The surface we are looking at belongs to a BIG2 domain-containing protein from Paenibacillus lautus. It is a stretch of strands and connecting loops, where greasy side chains lie among polar ones and exposed backbone, and a helical minibinder of 67 residues was modelled against it. Every structure and binding outcome that follows came from computation, and none from measurement.

The target sequence was: MENGPTVSLTGITFTEKEKKLKAGTNVSTVLQAVYSDGTHSDLSSPAVYVSADSALVEIDALGRVTGHTPGDTYVEAVYEGFTTRLNVTVLLEDTDEFDPVDGYLKLDSYEYSLSEGSKLDLKVLLLDYSTQQEIDITRQTTFTSDHSDIAEVDEAGNLIGHKPGITQIYAQYKGSVTSANVLVVR

The binder started as: MKFEDDMKNMTLKELEELFEDFVEEFDELLDENPDMDEEDYKELVKEARRFMRMYRIYKRIKLEEQQ

Structure prediction before any mutation:
């Protein structure tokens, strides 16, 4: 109504911060706009949704989350340059005999940040879908960097920040590849 | 927010080029301003973190569209 100090969009939020669902099922989410006066309201236009890991969960344009593979991940929403996330746990369906499966390859983060001249110990994990056990396979992984003069990963899994800048690193194991962004700061 | 609108309509190739352009611009800005004060540097880092998050999000979206 009044425009005294301006009431403006300051963020977005899912009404829940976590969701759990069984593999093979789906749930709806609710996303709200957050304004500078602390009020929340429905969005006036559609948000864009994305899964951090579509092998574990998918999210459609209506914000419905489908669980595929047991494990922990999250979904994100983007609206007018703001982002928010919803943590999602997919639970094992407890009805079938165990089938051996290859694992899902992941880094222990999707983004890394470290100071110039410092090191950060990262891990590469192989997630067994049927048991939800994680195996640290860092030493069996091959690493590359788009800009190794900015940052690189040694054979032991140490991420080394050489100079301020941005790059991507890649971890590869038996034909599977995962990656993360790296920011080196001074 | 300028990154969202630009990235949403890009092809994957264009998005990768944008990322490399940002990386180069970030590097040049640091080289050209070695005496940047801490507050300006913190704001630059915040912008870089925002760019990287948006890039990761839209790269994921475009990879899923091309499967």
């Amino acid at each position: 109504m009044e425009n005294g100090p301006t009431v403006s969009l300051t963020g977005i939020t899912f009404t829940e911060k976590e969701k759990k669902l069984k593999a093979g099922t789906n749930v709806s989410t609710v996303l709200q706009a957050v304004y500078s006066d602390g009020t929340h309201s429905d969005l006036s236009s559609p948000a864009v949704y994305v899964s951090a890991d579509s092998a574990l969960v998918e999210i459609d344009a209506l914000g419905r989350v489908t669980g595929h593979t047991p494990g922990d991940t999250y979904v994100e929403a983007v609206y007018e340059g703001f982002t928010t996330r919803l943590n999602v746990t997919v639970l094992l369906e407890d009805t079938d005999e165990f089938d051996p499966v290859d694992g899902y390859l992941k880094l222990d983060s999707y983004e890394y940040s470290l100071s110039e001249g410092s090191k950060l110990d990262l891990k590469v994990l192989l997630l067994d879908y049927s048991t939800q056990q994680e195996i640290d396979i860092t030493r069996q992984t091959t690493f590359t960097s788009d800009h190794s003069d900015i940052a690189e990963v040694d054979e032991a899994g140490n991420l080394i920040g050489h100079k301020p800048g941005i790059t991507q690193i890649y971890a590869q194991y038996k034909g599977s590849v995962t990656s993360a962004n790296v920011l080196v700061v001074r | 927010m300028k990154f969202e609108d630009d990235m949403k309509n890009m092809t994957l190739k264009e998005l990768e080029e944008l990322f490399e352009d940002f990386v180069e611009e970030f590097d040049e800005l640091l080289d050209e301003n070695p005496d940047m004060d801490e507050e300006d540097y913190k704001e630059l880092v915040k912008e870089a973190r925002r760019f990287m998050r948006m890039y990761r999000i839209y790269k994921r979206i475009k990879l899923e569209e091309q499967q």

In the starting model, F19, F22, V23 and F26 on the binder's second helix gathered around the target's I166. The third helix ran from the target's V185 and R186, past L183 and N181, to a patch around V50 and V78. This design was the first running best, and each round made replacements in whichever design held that place.

Round one combined M52S, I57P and K59I, and the design ranked far worse. No reliable pose emerged. All three sat in the third helix, where M52 had packed against the target's I166, N181, V182 and L183, I57 had rested on V50, E76 and V78, and K59 had only brushed Q168. Serine offers little to pack with and proline tends to break helices, but the blame could not be divided among the three.

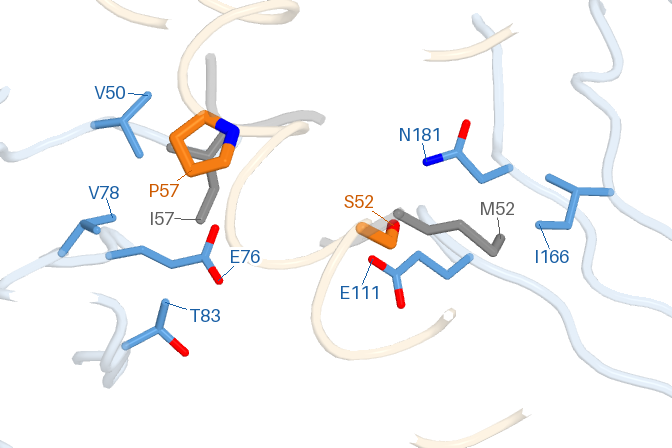
M52S and I57P laid onto the earlier pose near target I166, N181, V50 and V78, with old side chains gray, new ones orange and target residues blue. Throughout, dashed lines are the polar contacts of just the one model drawn; the text counts only contacts that most of the models share.

Round two tried Y41L, a large predicted loss. The binder's tyrosine, early in the third helix, had lain against the target's V185 and R186 and hydrogen-bonded to the R186 backbone. Leucine has neither a flat ring nor a polar group, and with it the binder could not be placed with confidence.

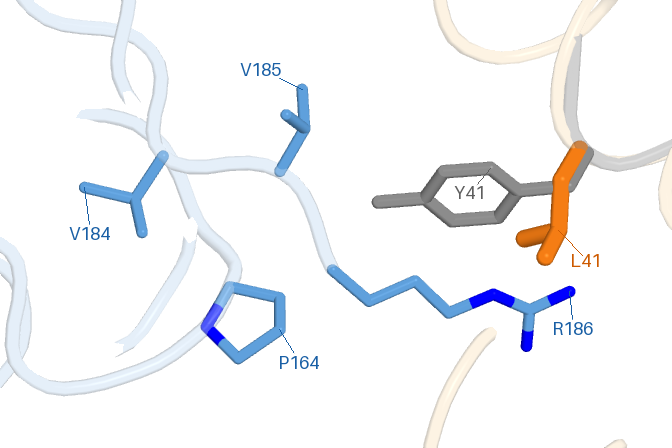
Y41L laid onto the earlier pose, beside target V185 and R186.

Y55L, in round three, was predicted to be harmless. This third-helix tyrosine had packed on the target's Q168 and hydrogen-bonded to it, whereas leucine made no lasting contact. The binder's M52 also let go of N181 and V182. Those contacts seemed dispensable, but nothing was gained, so Y55 stayed.

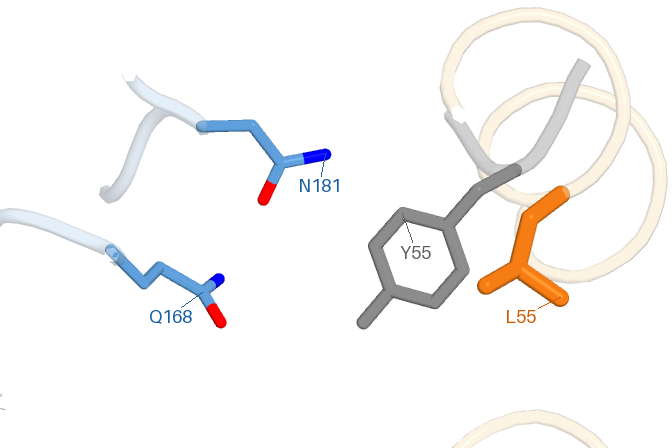
Y55L, with target Q168 and N181.

Round four made M52L, which ranked better and became the running best. Leucine kept the packing on the target's I166 and N181, while giving up V182, L183 and the backbone hydrogen bond to N181. Elsewhere, the binder's R56 no longer sat close to the like-charged R85 of the target. Perhaps that relief helped, or perhaps a less flexible, helix-friendly side chain fitted more neatly.

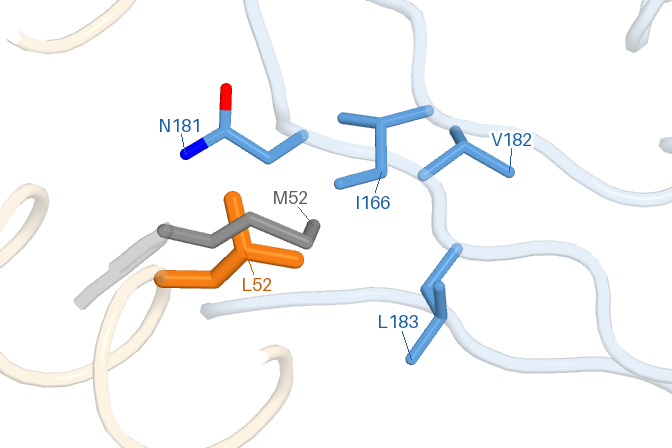
M52L, with target I166, N181, V182 and L183.

In round five, E16L was expected to enhance affinity, and it too was carried forward. Neither glutamate nor leucine at this second-helix position held any steady contact with the target, so the contacts did not explain the gain.

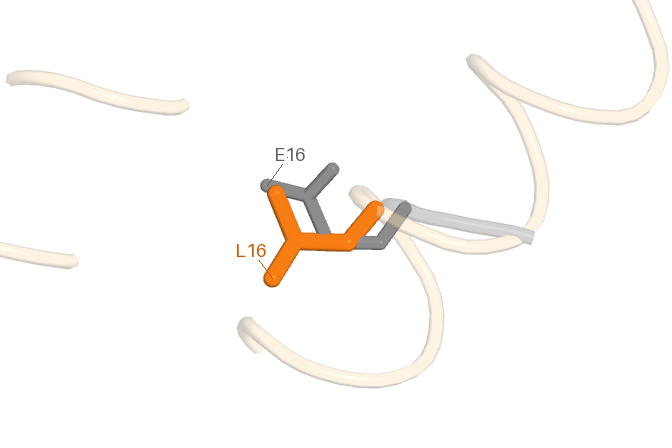
E16L on the binder, with no target residue near enough to draw.

Round six brought R49F, L52R and K59R together, and the predicted loss was large, leaving no trustworthy pose. On the third helix, R49 had hydrogen-bonded to the target's S113 and packed on L183, L52 had covered I166 and N181, and K59 had merely grazed Q168 and S179. Phenylalanine could not supply the bond to S113, and arginine at 52 would bring a charge against greasy I166. Either could have hurt, though neither was isolated.

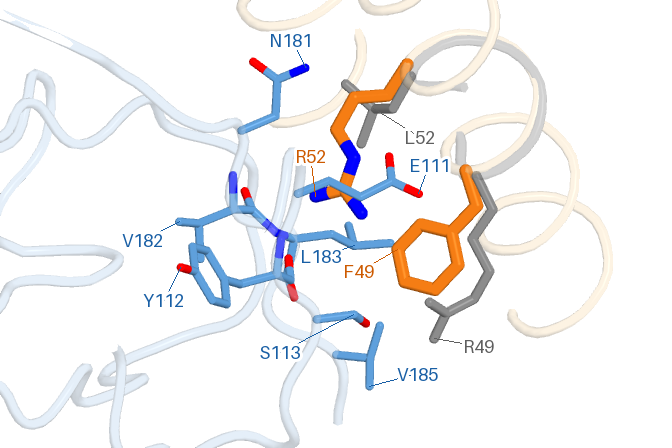
R49F and L52R laid onto the earlier pose, near target S113, N181 and L183.

With Y41E, round seven ranked far worse. Glutamate might seem a natural partner for the target's R186, but the tyrosine had been packing on that residue and V185 and bonding to the backbone. A negative charge apparently could not stand in for those contacts, and no dependable pose was found.

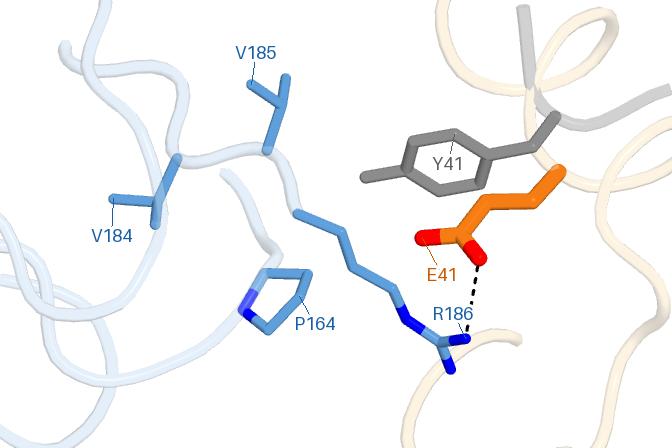
Y41E, with target P164, V184, V185 and R186.

Round eight tested Q66L and left the ranking about where it was. At the far end of the third helix, neither glutamine nor leucine settled against the target. The replacement was not kept.

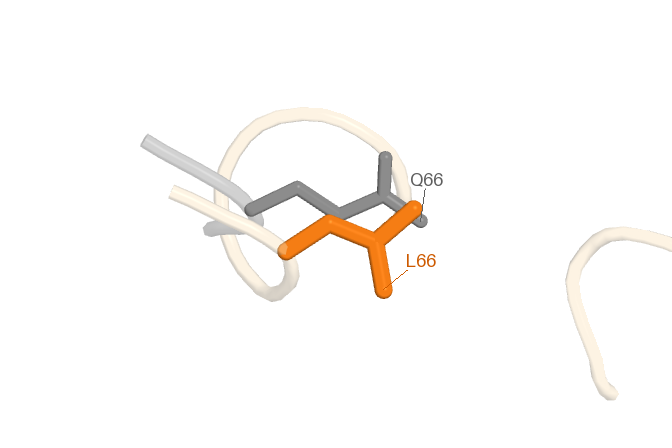
Q66L on the binder, with no target residue within drawing range.

R49T, in round nine, was expected to reduce affinity. The short threonine lost arginine's hydrogen bond to the target's S113 and scarcely reached L183. The pose shifted, and the binder's F19 picked up packing on I166, without making up the difference. Arginine probably suited the spot because its long stem could lie on a hydrophobic residue while its tip reached a polar one.

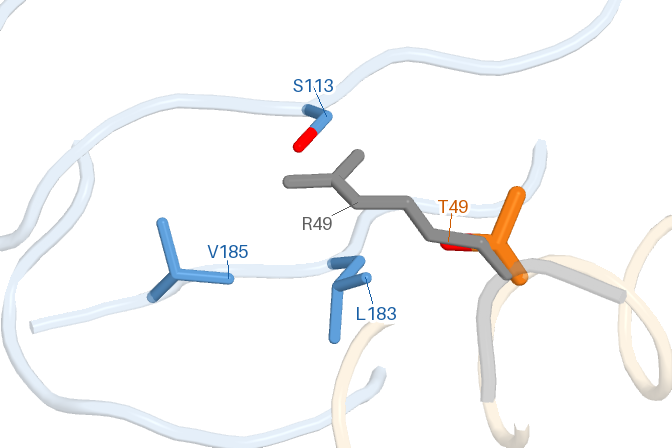
R49T, with target S113, L183 and V185.

Round ten introduced F19Y, which was predicted to be harmful. In the running best, this second-helix phenylalanine packed on the target's Q168 and N181. Tyrosine only skimmed those residues, along with I166 and T167. Its extra hydroxyl gained no hydrogen bond to the target and may have kept the ring from seating closely.

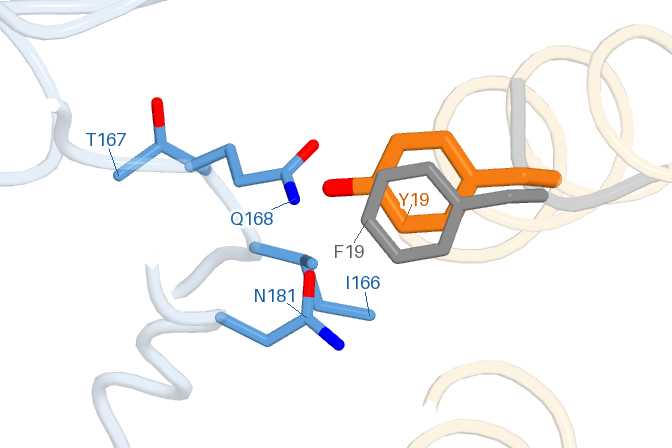
F19Y, with target I166, T167, Q168 and N181.

Round eleven tried Y41N, and the design ranked far worse, with no convincing pose. Asparagine can form hydrogen bonds, but it was probably too short to reproduce tyrosine's bond to the target's R186 backbone or its cover of V185 and R186. Polarity alone did not appear to be enough.

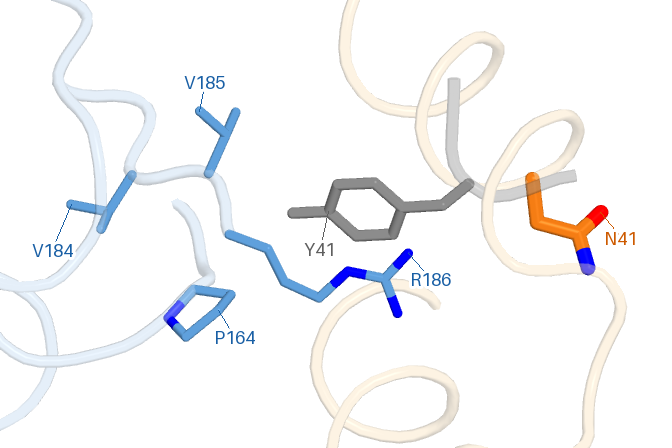
Y41N laid onto the earlier pose, beside target V185 and R186.

Round twelve combined D27N, L30A and Q66L for a predicted gain, and all three entered the running best. On the second helix, D27 had only glanced off the target. N27 packed on I150 and G165 and hydrogen-bonded to the backbone of I166, plausibly because an amide can donate a hydrogen bond where a carboxylate cannot. The smaller A30 still rested on the target's P164, and the binder's loop residue P34 gained a backbone hydrogen bond to R186.

L66 now packed on the target's A52 and Y74, with backbone hydrogen bonds to Y74 and R85. Since Q66L alone had made no difference, the gain probably needed at least one of the other replacements, but no single one could be credited.

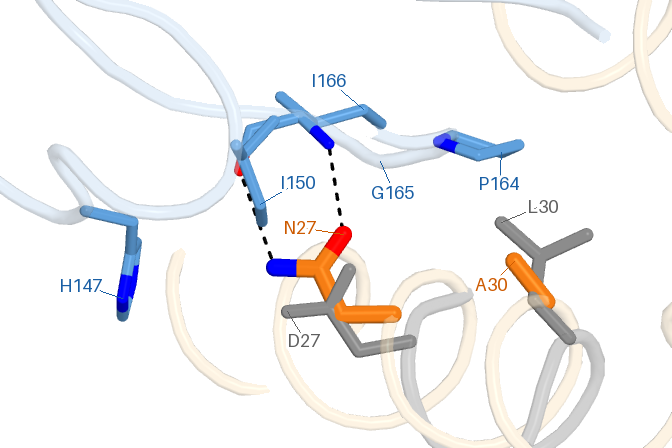
D27N and L30A, with the old binder laid onto the new pose, near target I150, P164, G165 and I166.

In round thirteen, Y41H ranked about the same and was not adopted. Histidine still packed on the target's R186, though it lost V185 and the backbone hydrogen bond. Elsewhere, the binder's L12 met the target's Y74, its E20 came near the like-charged D53, and its N27 slipped off I150. Set beside leucine, glutamate and asparagine, this suggested that a flat ring mattered more than the hydrogen bond. Histidine was tested in a later design, however, which may have been more forgiving.

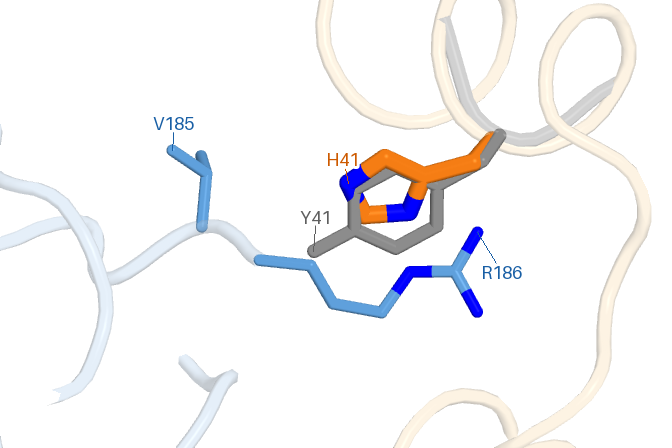
Y41H, with the old binder laid onto the new pose, beside target V185 and R186.

Round fourteen made V45D, with no predicted change to speak of. The third-helix valine had packed on the target's V185, while aspartate made only fleeting contact with V185 and L183. That even a charge was tolerated suggested this packing contributed little. V45 remained.

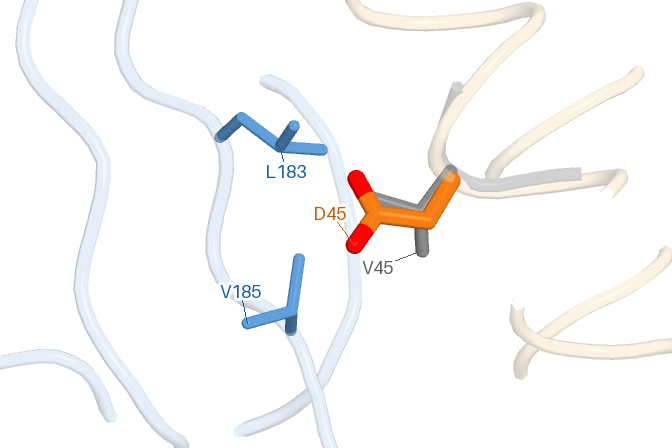
V45D, with target L183 and V185.

Round fifteen tried L63I, which ranked better and was kept. Near the end of the third helix, leucine had just brushed the target's D53, and isoleucine had no stable contact at all. The contacts offered no clear reason for the improvement.

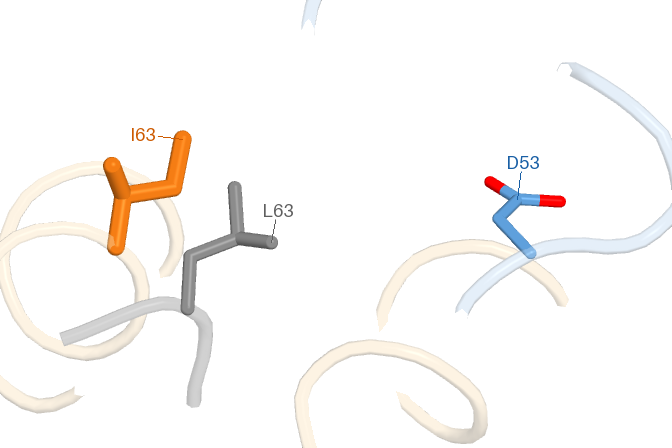
L63I, with target D53.

That design was the best overall, carrying E16L, D27N, L30A, M52L, L63I and Q66L. It ranked far better than the start, and its interface was predicted with confidence.

Its sequence was: MKFEDDMKNMTLKELLELFEDFVEEFNELADENPDMDEEDYKELVKEARRFLRMYRIYKRIKIEELQ

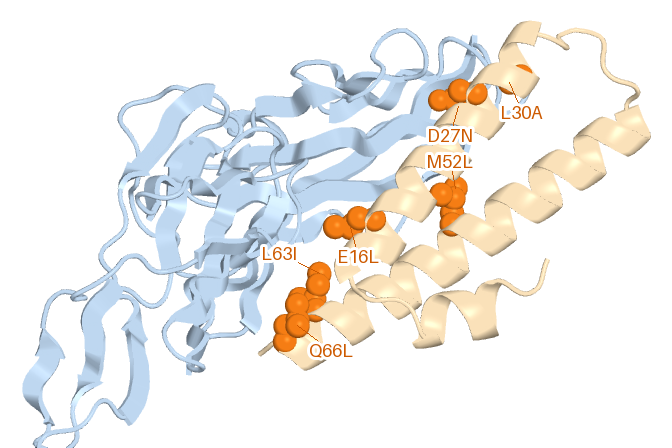
The whole final complex, with the target pale blue, the binder pale orange and the side chains that differ from the start as orange spheres.

So what did this target want? The predictions favored hydrophobic cover over its I166 and L183, supplied by the binder's F22, V23, F26 and L52, with leucine preferred to methionine at 52 and phenylalanine to tyrosine at 19, against N181. They favored an aromatic ring at binder position 41 against R186, and the long arginine at 49 spanning L183 and S113. Around this core, the final model had N27 bonding to the target's I166 backbone, A30 on P164, a salt bridge from D31 to K163, R56 on Y110, and the backbone of P34 and M36 holding R186. The earlier contacts of L66 and those around the target's V50 and V78 were absent, and binder positions 45 and 55 had tolerated change.

The predictions argued against leucine, glutamate or asparagine at 41, a short threonine at 49, and an added hydroxyl at 19. Serine or arginine at 52, phenylalanine at 49 and proline at 57 were also suspect, though each had been tried only alongside other replacements.